# Reading an Antibody Interface on an Arginine-Rich Helical Surface

The surface covered by the binder in these notes was mostly helical and crowded with arginines, with a tyrosine and a few greasy side chains between them and polar loop residues at one edge. It belongs to an alanyl-transfer RNA synthetases family profile domain-containing protein from Paenibacillus dendrobii. The binder was an antibody Fv, with a heavy chain (HC) and a light chain (LC). All structures and binding outcomes here are computed estimates, not measurements, and would need experiments to confirm them.

Target sequence: MQNPNIDYGGRLERVATALNGDKDIYNTAFFLNPKKKLMELSGKQYTDVLKSFRIILDHVRAATFLINDGAEPANSDAGYITRRLLRRAIRAGKKIGIQGSFVGELSEVYIDEATAYEDLIGNKKKVIEIVNKEENLFYRTLQQGEFEIQNILRIRVKLQVQMPFVFTKHMGFPWS

Starting design, HC and LC: VH: EVQLQQSGPELVKPGASVKISCKASGYIFTLYDMNWMKQSPEKSLEWIGEIDPYDGYITDNQKFKAKATLTVDKSSSTAYMQLKSLTSEDSAVYYCARRPLNYWGQGTSVTVSS VL: DIVLTQSPASLAVSLGQRATISCRASESIDGLLGGTFQWYQQKPGQPPKVLIYAATKLHSGVPARFSGSGSGTDFSLNIHPVEEDDIAMYFCQQESDLRTTFGGGTKLEIK

The two are predicted to dock like this:
């Protein structure tokens, strides 16, 4: 029996329903350890930042299962939904003060506790790599926008004889 | 069937504001970003920005940041774009489109004349 | 910004022949975060309609005489055989996490 808790064919609508409907699901044993991990990562209590926590908990779980089913983040098809779920979770994490990447660590908790799902457990490394790659790409997109604005301002005040070392390196994205 | 229905044509004076609506149907409004484009007679299409209807997050074109304000009303599945401080340069057809950009509204003509 | 340069700006083709429209990106689309590439058709008084998405994938309901090719910086739209219904403006477009940009357009006419 594959994934008895979620209908794969209706997963996205079920996530939307959960966000609207019932805080009892976030107090269940299934969310206990993901919730504790998220409290560690954020330094926040679940009851103080309910909306953001629920978004992160549901979206990272849904994205983990979607990636395992082959819907890798993309700009089209089913991967578009995976991408939007991850990016909403990332934005919610930033809103509550999480610094740096976190969704891979949370996804790992879900996978480690999914003992009944042999295919997901067997795909653990691949799923986490895909999640981490998407989060890194999203952060670089945000930083690139800020970096380009600052580099334009810095170039206007630079001396003619010297190319900005930072401009050349960052436009090539050595840390991306 | 996915449909995006925009509000009707606007004829306005310079300096005024206009608010264009885009009502979505046939899909879950909060799962897809909403985009806005400008098409003037002498120019190709220009992207104004996008809004995530789930949380209101906006990614915009710096060129339009002071000109356009994007909002949504989740309860009515409607996206809005307000254009302010209108000049003749703002006379164009404005489109909403769902990302991925394969569903477009019918367009809203805005004419700014003295 | 990623600049998309379409060529030609205007194209006249005989019925039944092949029309080829080119689009060159100022940076590789393959390197853009979340980047993808589309072709649109626009008839007078209508919004653009997608023909090709993800550079090569035919949108539902679009005739098979339309095809897209290319990657990186160089993309092409092919129409073969050209029919009278194909008289329109054609735009290339890229989407990314930073911005969306469009080509300047190509007018297709029947000679």
């Amino acid at each position: 029996m594959q994934n008895p808790n979620i209908d794969y064919g209706g997963r996205l609508e079920r996530v939307a329903t959960a966000l609207n409907g019932d805080k009892d699901i976030y107090n269940t044993a299934f969310f206990l350890n993901p919730k504790k991990k998220l409290m560690e990562l954020s330094g926040k209590q679940y009851t103080d930042v309910l909306k953001s926590f629920r978004i992160i908990l549901d979206h990272v779980r849904a994205a983990t299962f979607l990636i395992n089913d082959g819907a890798e983040p993309a700009n089209s098809d089913a991967g578009y939904i995976t991408r939007r779920l991850l990016r909403r979770a990332i934005r919610a994490g930033k809103k509550i003060g999480i610094q740096g990447s976190f969704v891979g660590e949370l996804s790992e908790v879900y996978i480690d506790e999914a003992t009944a799902y042999e295919d997901l457990i067997g795909n653990k490394k691949k799923v986490i790599e895909i999640v981490n790659k998407e989060e890194n790409l999203f952060y670089r997109t945000l930083q690139q926008g800020e970096f380009e604005i600052q580099n334009i301002l810095r170039i206007r005040v630079k001396l003619q004889v010297q190319m900005p070392f930072v401009f050349t390196k960052h436009m090539g994205f050595p840390w991306s | 069937e996915v449909q995006l229905q925009q509000s009707g044509p606007e004829l306005v004076k310079p300096g005024a504001s206009v608010k264009i609506s885009c009502k979505a149907s046939g899909y879950i409004f909060t799962l897809y970003d909403m985009n806005w484009m400008k098409q003037s007679p002498e120019k190709s299409l220009e992207w104004i920005g996008e809004i995530d209807p789930y949380d209101g997050y906006i990614t915009d074109n710096q060129k339009f940041k002071a000109k356009a304000t994007l909002t949504v009303d989740k309860s009515s599945s409607t996206a809005y774009m307000q254009l302010k401080s209108l000049t003749s340069e703002d006379s164009a057809v404005y489109y909403c489109a769902r990302r991925p950009l394969n569903y477009w509204g019918q367009g809203t003509s805005v004419t700014v004349s003295s | 910004d990623i600049v998309l340069t379409q060529s030609p700006a205007s194209l006249a083709v005989s019925l039944g022949q092949r029309a080829t429209i080119s689009c060159r990106a100022s940076e590789s689309i393959d390197g853009l975060l979340g980047g993808t590439f589309q072709w649109y058709q626009q008839k007078p008084g209508q919004p653009p309609k997608v023909l090709i998405y993800a550079a090569t994938k035919l949108h539902s309901g679009v005739p098979a005489r339309f095809s897209g090719s290319g990657s990186g910086t160089d993309f092409s739209l092919n129409i073969h055989p050209v029919e009278e219904d194909d008289i329109a403006m054609y735009f290339c477009q890229q989407e990314s996490d930073l911005r969306t940009t469009f080509g300047g357009g190509t007018k297709l006419e029947i000679k």

Numbering runs sequentially along each chain, so it will not match standard antibody schemes. In the starting model, HC Asp52 formed salt bridges with target Arg84, Arg88 and Arg91, and HC Asp55 formed one with Arg91. HC Tyr32, Arg99 and Pro100 gathered around target Tyr80. The LC lay over target Asn75, Ser76 and Thr141. Each round was compared with the best design so far, called the reference.

## 1. HC p.Arg99Gly

HC Arg99, in CDR-H3, packed against target Tyr80 and made a backbone hydrogen bond to it. The replacement removed the whole side chain. p.Arg99Gly left the binder's predicted hold on the target tighter than the reference's, and it became the new reference. Gly99 made only slight contact with Tyr80, and the pose shifted. One possible reason is that a positive charge was removed from a surface already rich in arginine.

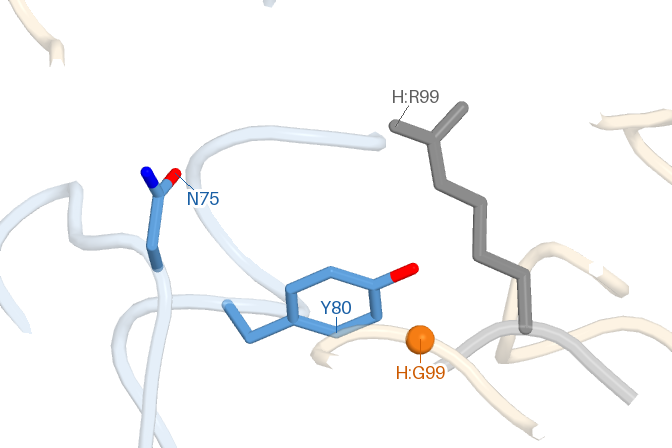
Close-up of HC p.Arg99Gly with target Asn75 and Tyr80; the old side chain is gray, the new one orange and the target's residues blue. Only one of the repeated predictions is pictured each time, with dashes for its possible hydrogen bonds; only those that persist from model to model count as bonds in the text.

## 2. HC p.Asp55Arg/p.Tyr57Phe and LC p.Tyr53Lys

In the reference, HC Asp55 formed a salt bridge with target Arg91, and HC Tyr57 packed on the same arginine. LC Tyr53 packed on Ser76 and hydrogen-bonded to Asp77. Against the reference, the triple variant was predicted to lose heavily on affinity, so the reference stood. The model gave no reliable placement for the new side chains. Arginine at HC 55 would put like charges together near Arg91, a plausible contributor, but the three replacements cannot be separated.

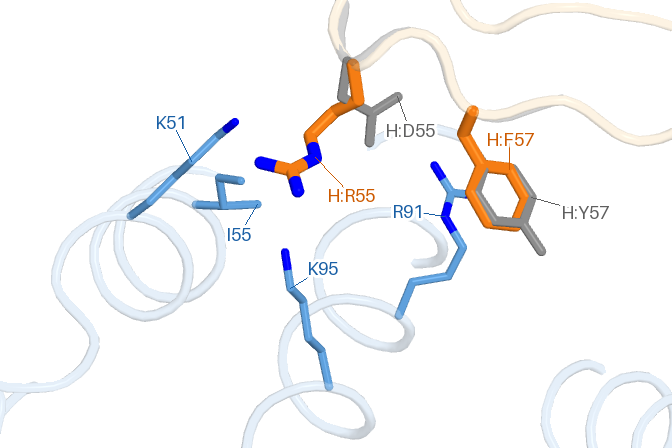
Close-up of HC p.Asp55Arg/p.Tyr57Phe, laid onto the earlier design's pose, with target Lys51, Ile55, Arg91 and Lys95.

## 3. HC p.Thr30Trp/p.Tyr32Gln and LC p.Leu98Phe

HC Thr30 held target Arg88 through a backbone hydrogen bond, HC Tyr32 packed on Tyr80 and Ile81, and LC Leu98 lightly touched Arg87, Phe138 and Thr141. Here's my read on the combination: probably a large loss in affinity, as computed. The reference was kept. No dependable pose emerged, so the new contacts could not be read. Glutamine lacks tyrosine's aromatic ring, which may have weakened the packing on Tyr80 and Ile81, though the other two changes may share the blame.

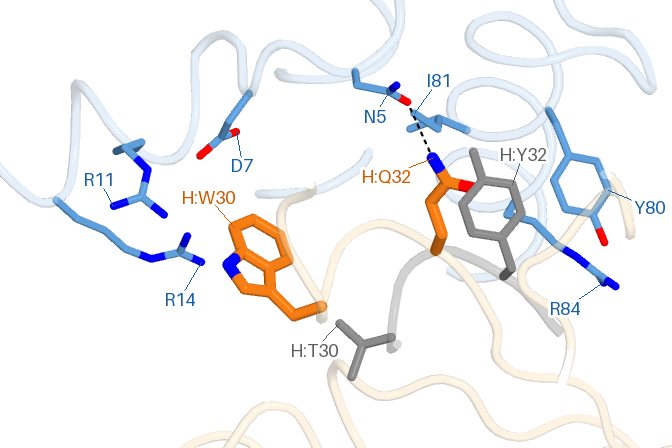
Close-up of HC p.Thr30Trp/p.Tyr32Gln with target residues including Tyr80, Ile81 and Arg84.

## 4. HC p.Pro53Thr

HC Pro53, in CDR-H2, sat between stronger contact residues and only grazed target Arg84. In terms of binding the target, p.Pro53Thr presumably made the binder superior to the reference, and it was carried forward. Thr53 had no lasting contact of its own, and the pose shifted. The listed contacts do not explain the gain.

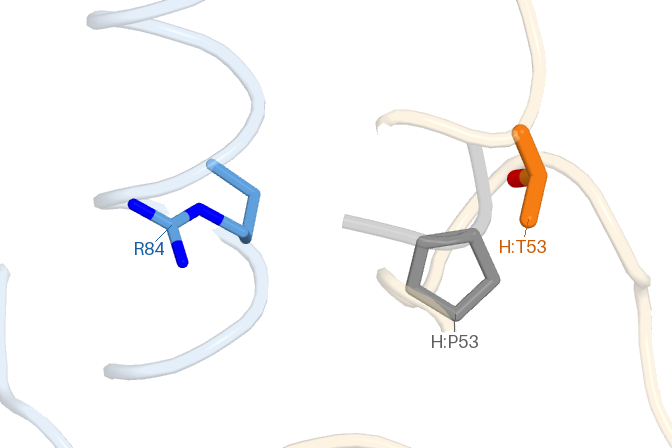
Close-up of HC p.Pro53Thr with target Arg84.

## 5. HC p.Leu31Trp/p.Tyr32Ser and LC p.Thr36Asn

HC Leu31 packed on target Leu12 and Val15, HC Tyr32 on Tyr80 and Ile81, and LC Thr36 on Asn75. Following these replacements, the complex was predicted to show severely impaired binding, and the reference stayed in place. Trp31 did find Ile6 and Ile81, with a backbone hydrogen bond to Arg84, and LC Asn36 hydrogen-bonded to Asn75. Ser32, however, only brushed Tyr80 and Arg84, and the shifted pose cost LC Leu33 its packing on Leu137 and LC Tyr53 its packing on Asp77. Small, polar serine probably could not replace tyrosine's packing, although the share of each change is unknown.

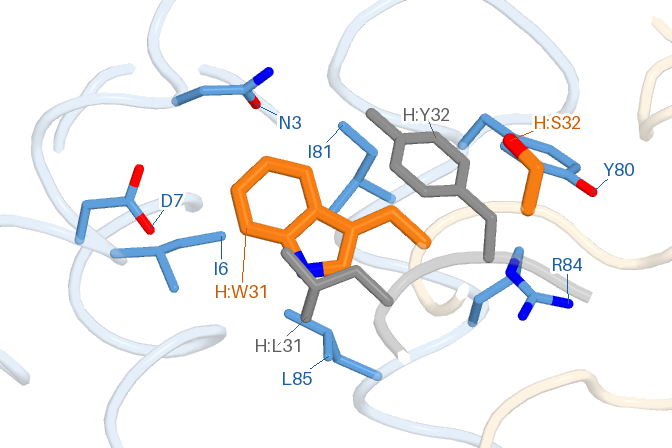
Close-up of HC p.Leu31Trp/p.Tyr32Ser with target residues including Ile6, Tyr80, Ile81 and Arg84.

## 6. HC p.Ile28Phe/p.Tyr54Ile/p.Tyr57Gln/p.Pro100His

Four HC contacts changed at once. Ile28 packed on target Ala16, Tyr54 on Leu19, Ile55 and Arg88, Tyr57 on Arg91, and Pro100 on Tyr80. The computed classification of this mutant was strongly affinity-reducing, and the reference was retained. The new side chains could not be placed with confidence. Two tyrosines beside arginines were lost together, which may have removed useful aromatic packing, but no single replacement can be held responsible.

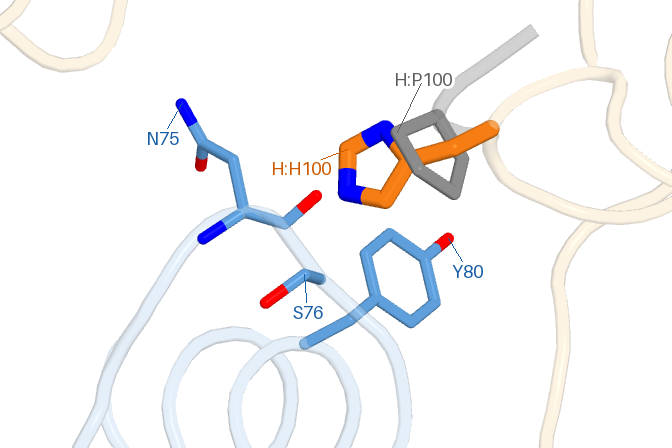
Close-up of HC p.Pro100His with target Asn75, Ser76 and Tyr80.

## 7. LC p.Thr36Asp

LC Thr36, in CDR-L1, packed on target Asn75 in the loop region. p.Thr36Asp left the binder's predicted hold looser than the reference's, so it was not adopted. Asp36 still packed on Asn75, and neighboring LC Gly35 even gained a backbone hydrogen bond to that residue as the pose shifted. The contacts therefore do not account for the loss.

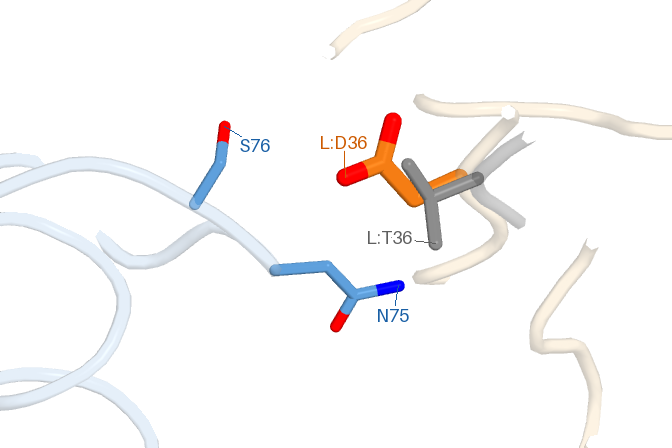
Close-up of LC p.Thr36Asp with target Asn75 and Ser76.

## 8. HC p.Asp52Pro

HC Asp52, in CDR-H2, formed salt bridges with target Arg88 and Arg91 in the current reference. Against that reference, the p.Asp52Pro variant was predicted to lose on affinity by a wide margin, and the reference held. The model offered no trustworthy pose for Pro52. Proline carries no charge and cannot form those salt bridges, which is the likeliest reason for the drop.

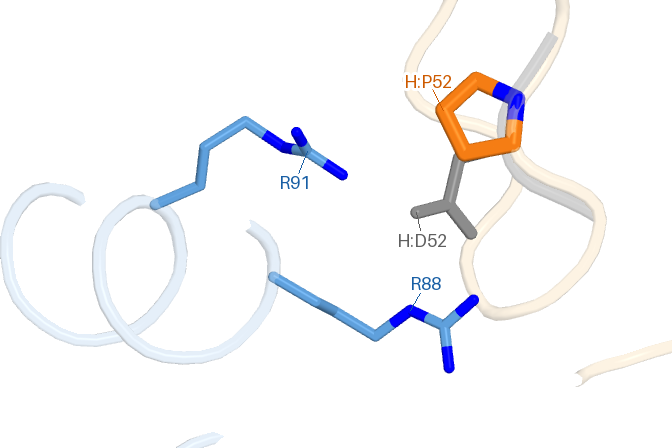
Close-up of HC p.Asp52Pro, laid onto the earlier design's pose, with target Arg88 and Arg91.

## 9. HC p.Tyr32Asn/p.Pro100His and LC p.Tyr53Asn

HC Tyr32 packed on target Tyr80 and Ile81, HC Pro100 also packed on Tyr80, and LC Tyr53 packed on Ser76 and Asp77. Here's my read on this trio: probably another large loss in affinity, by prediction only. The reference was unchanged. The new contacts could not be resolved. Asparagine is smaller than tyrosine and has no aromatic ring, so packing probably suffered at both tyrosine positions, but the trio does not show which change mattered most.

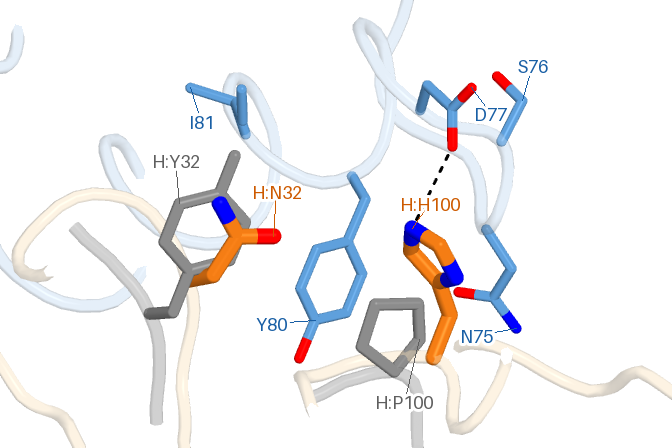
Close-up of HC p.Tyr32Asn/p.Pro100His with target residues including Asn75, Tyr80 and Ile81.

## 10. HC p.Asp33Gly and LC p.Gly31Glu/p.Ser96Lys

HC Asp33 made a backbone hydrogen bond to target Tyr80, and its side chain formed a salt bridge with Arg84. LC Gly31 and Ser96 had no lasting target contacts. In terms of binding the target, the combination presumably made the binder superior to the reference, and all three replacements were carried forward. Gly33 kept the backbone hydrogen bond, while HC Glu50 gained a salt bridge with Arg84. That new acid-arginine pair may have made up for the lost one. The two LC residues still made no steady contact, and their contributions are unknown.

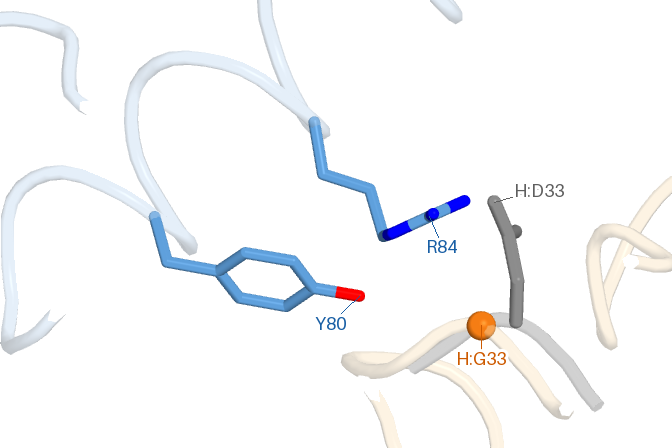
Close-up of HC p.Asp33Gly with target Tyr80 and Arg84.

## 11. HC p.Asp55Gly/p.Ile58Tyr and LC p.Leu32Ile

HC Asp55 formed its salt bridge with target Arg91, HC Ile58 had no steady contact, and LC Leu32 lightly touched Lys133. Following the replacements, the complex was predicted to show much poorer binding, and the reference remained. Gly55 and Tyr58 made no lasting contact, and Ile32 touched Lys133 as lightly as before. HC Asp52 also lost its salt bridge with Arg91, and HC Tyr54 its packing on Arg88. Losing the negative charge at HC 55 is a reasonable suspect, though not an isolated one.

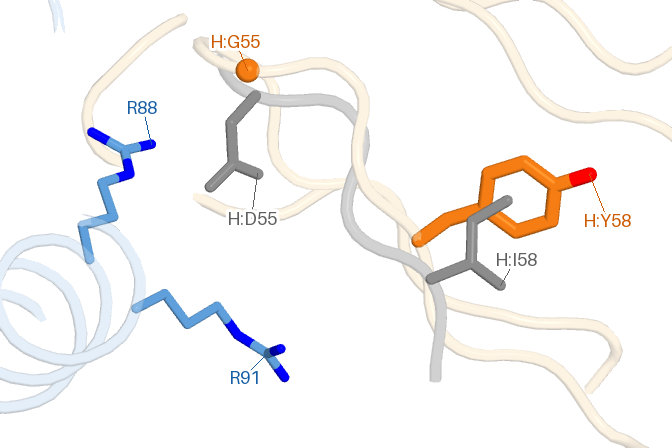
Close-up of HC p.Asp55Gly/p.Ile58Tyr with target Arg88 and Arg91.

## 12. HC p.Gly99Arg

This round put the original arginine back into the improved background, where HC Gly99 only lightly touched target Tyr80. The computed classification was strongly affinity-reducing, and the reference kept Gly99. Arg99 did pack on Tyr80 as the pose shifted, so more contact did not mean better predicted binding. Repulsion from the target's many arginines would fit this result and that of the first round.

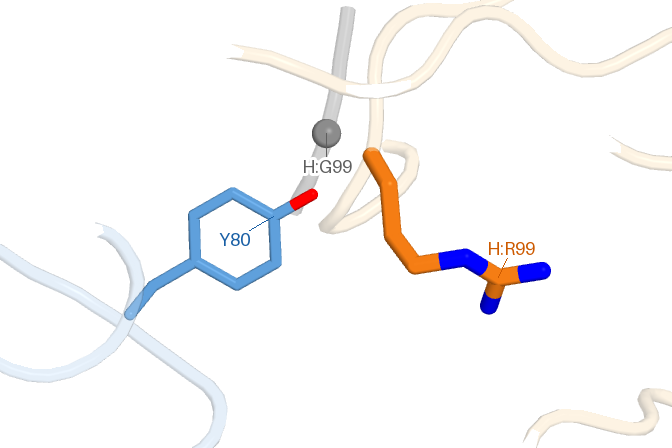
Close-up of HC p.Gly99Arg with target Tyr80.

## 13. HC p.Ile28Thr/p.Gly56Glu/p.Asn102Asp and LC p.Leu33Thr

HC Ile28 packed on target Ala16, and LC Leu33 lightly touched Leu137 and Arg140. HC Gly56 and Asn102 had no steady contacts. The four replacements together left the predicted hold tighter than the reference's, and all became part of the new reference. None of the three HC residues made a lasting contact, LC Thr33 still brushed Leu137, and HC Leu31 lost its packing on Val15. Two added acids might favor an arginine-rich surface through overall charge, but the contacts themselves do not explain the gain.

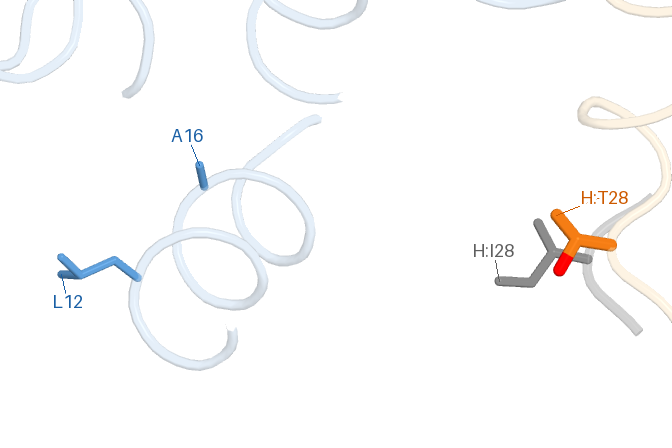
Close-up of HC p.Ile28Thr with target Leu12 and Ala16.

## 14. LC p.Leu98Ile

LC Leu98, in CDR-L3, packed on target Thr141. Against the reference, the p.Leu98Ile variant was predicted to tie on affinity, so the reference was left as it was. Ile98 packed on the same threonine despite a shift in pose. The two side chains are similar in size and both greasy, which probably explains the small effect.

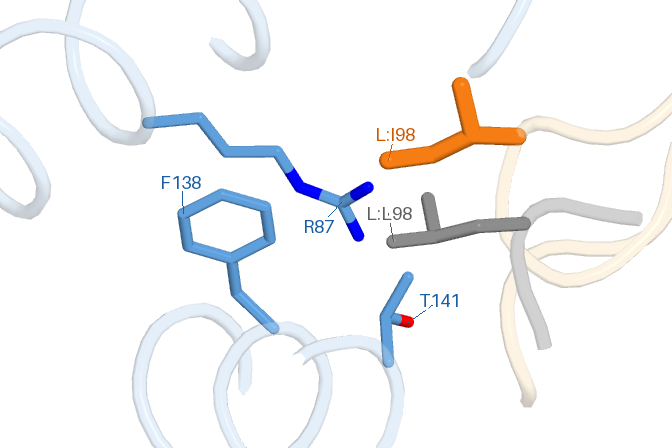
Close-up of LC p.Leu98Ile with target Arg87, Phe138 and Thr141.

## 15. HC p.Gly33Ser/p.Asp52Asn and LC p.Leu32Val/p.Leu98Asp

HC Gly33 made its backbone hydrogen bond to target Tyr80, and HC Asp52 formed salt bridges with Arg84, Arg88 and Arg91. LC Leu32 grazed Leu137 and Arg140, while LC Leu98 packed on Thr141. Here's my read: probably a severe loss in affinity, again as a prediction, with the reference unchanged. The binder settled into a different pose. Ser33 had no steady contact, Asn52 hydrogen-bonded to target Asp58, Val32 made only light contacts, and LC Asp98 formed a salt bridge with Arg88. That one new salt bridge probably did not make up for the three lost with Asp52, though four changes were mixed here.

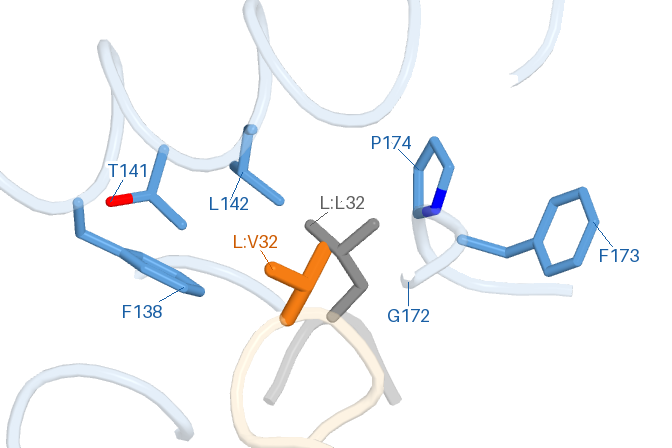
Close-up of LC p.Leu32Val, with the old binder laid onto the new pose, and target residues including Thr141, Leu142 and Phe173.

## The final design

The best design was the reference set in round 13, predicted to bind far better than the start. It carried HC p.Ile28Thr/p.Asp33Gly/p.Pro53Thr/p.Gly56Glu/p.Arg99Gly/p.Asn102Asp and LC p.Gly31Glu/p.Leu33Thr/p.Ser96Lys.

Final design, HC and LC: VH: EVQLQQSGPELVKPGASVKISCKASGYTFTLYGMNWMKQSPEKSLEWIGEIDTYDEYITDNQKFKAKATLTVDKSSSTAYMQLKSLTSEDSAVYYCARGPLDYWGQGTSVTVSS VL: DIVLTQSPASLAVSLGQRATISCRASESIDELTGGTFQWYQQKPGQPPKVLIYAATKLHSGVPARFSGSGSGTDFSLNIHPVEEDDIAMYFCQQEKDLRTTFGGGTKLEIK

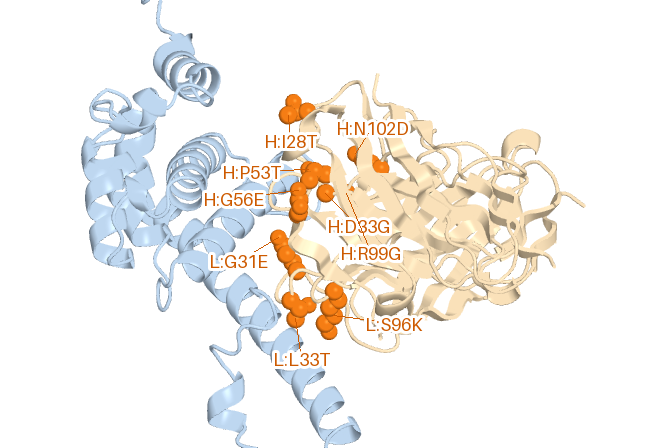
The whole final complex, with the target pale blue, the binder pale orange and the side chains that differ from the start shown as orange spheres.

## What this target wants from a binder

The predictions favor acids facing the target's arginines. HC Asp52 is the best supported, since replacing it alone was costly. HC Asp55 fits the same pattern, but was changed only in combinations. In the final model, HC Glu50 also pairs with Arg84.

Around target Tyr80 and Ile81, the predictions favor keeping the aromatic HC Tyr32 and the compact HC Pro100. Every variant that changed either one fared far worse, always alongside other changes. HC Tyr54 and Tyr57, beside Arg88 and Arg91, deserve the same provisional respect, as does LC Tyr53 near Ser76 and Asp77.

LC 98 suits a medium-sized greasy side chain, with leucine and isoleucine predicted to be equivalent. LC Thr36 is better left alone than made acidic. At HC 99, glycine was favored over arginine in both directions, so avoid adding positive charge there. HC Gly33 and Thr53 belong to the best design, but only the threonine was tested alone.

Finally, HC Lys74 lies close to target Lys51 in the final model. That pairing of like charges is a sensible place to look next.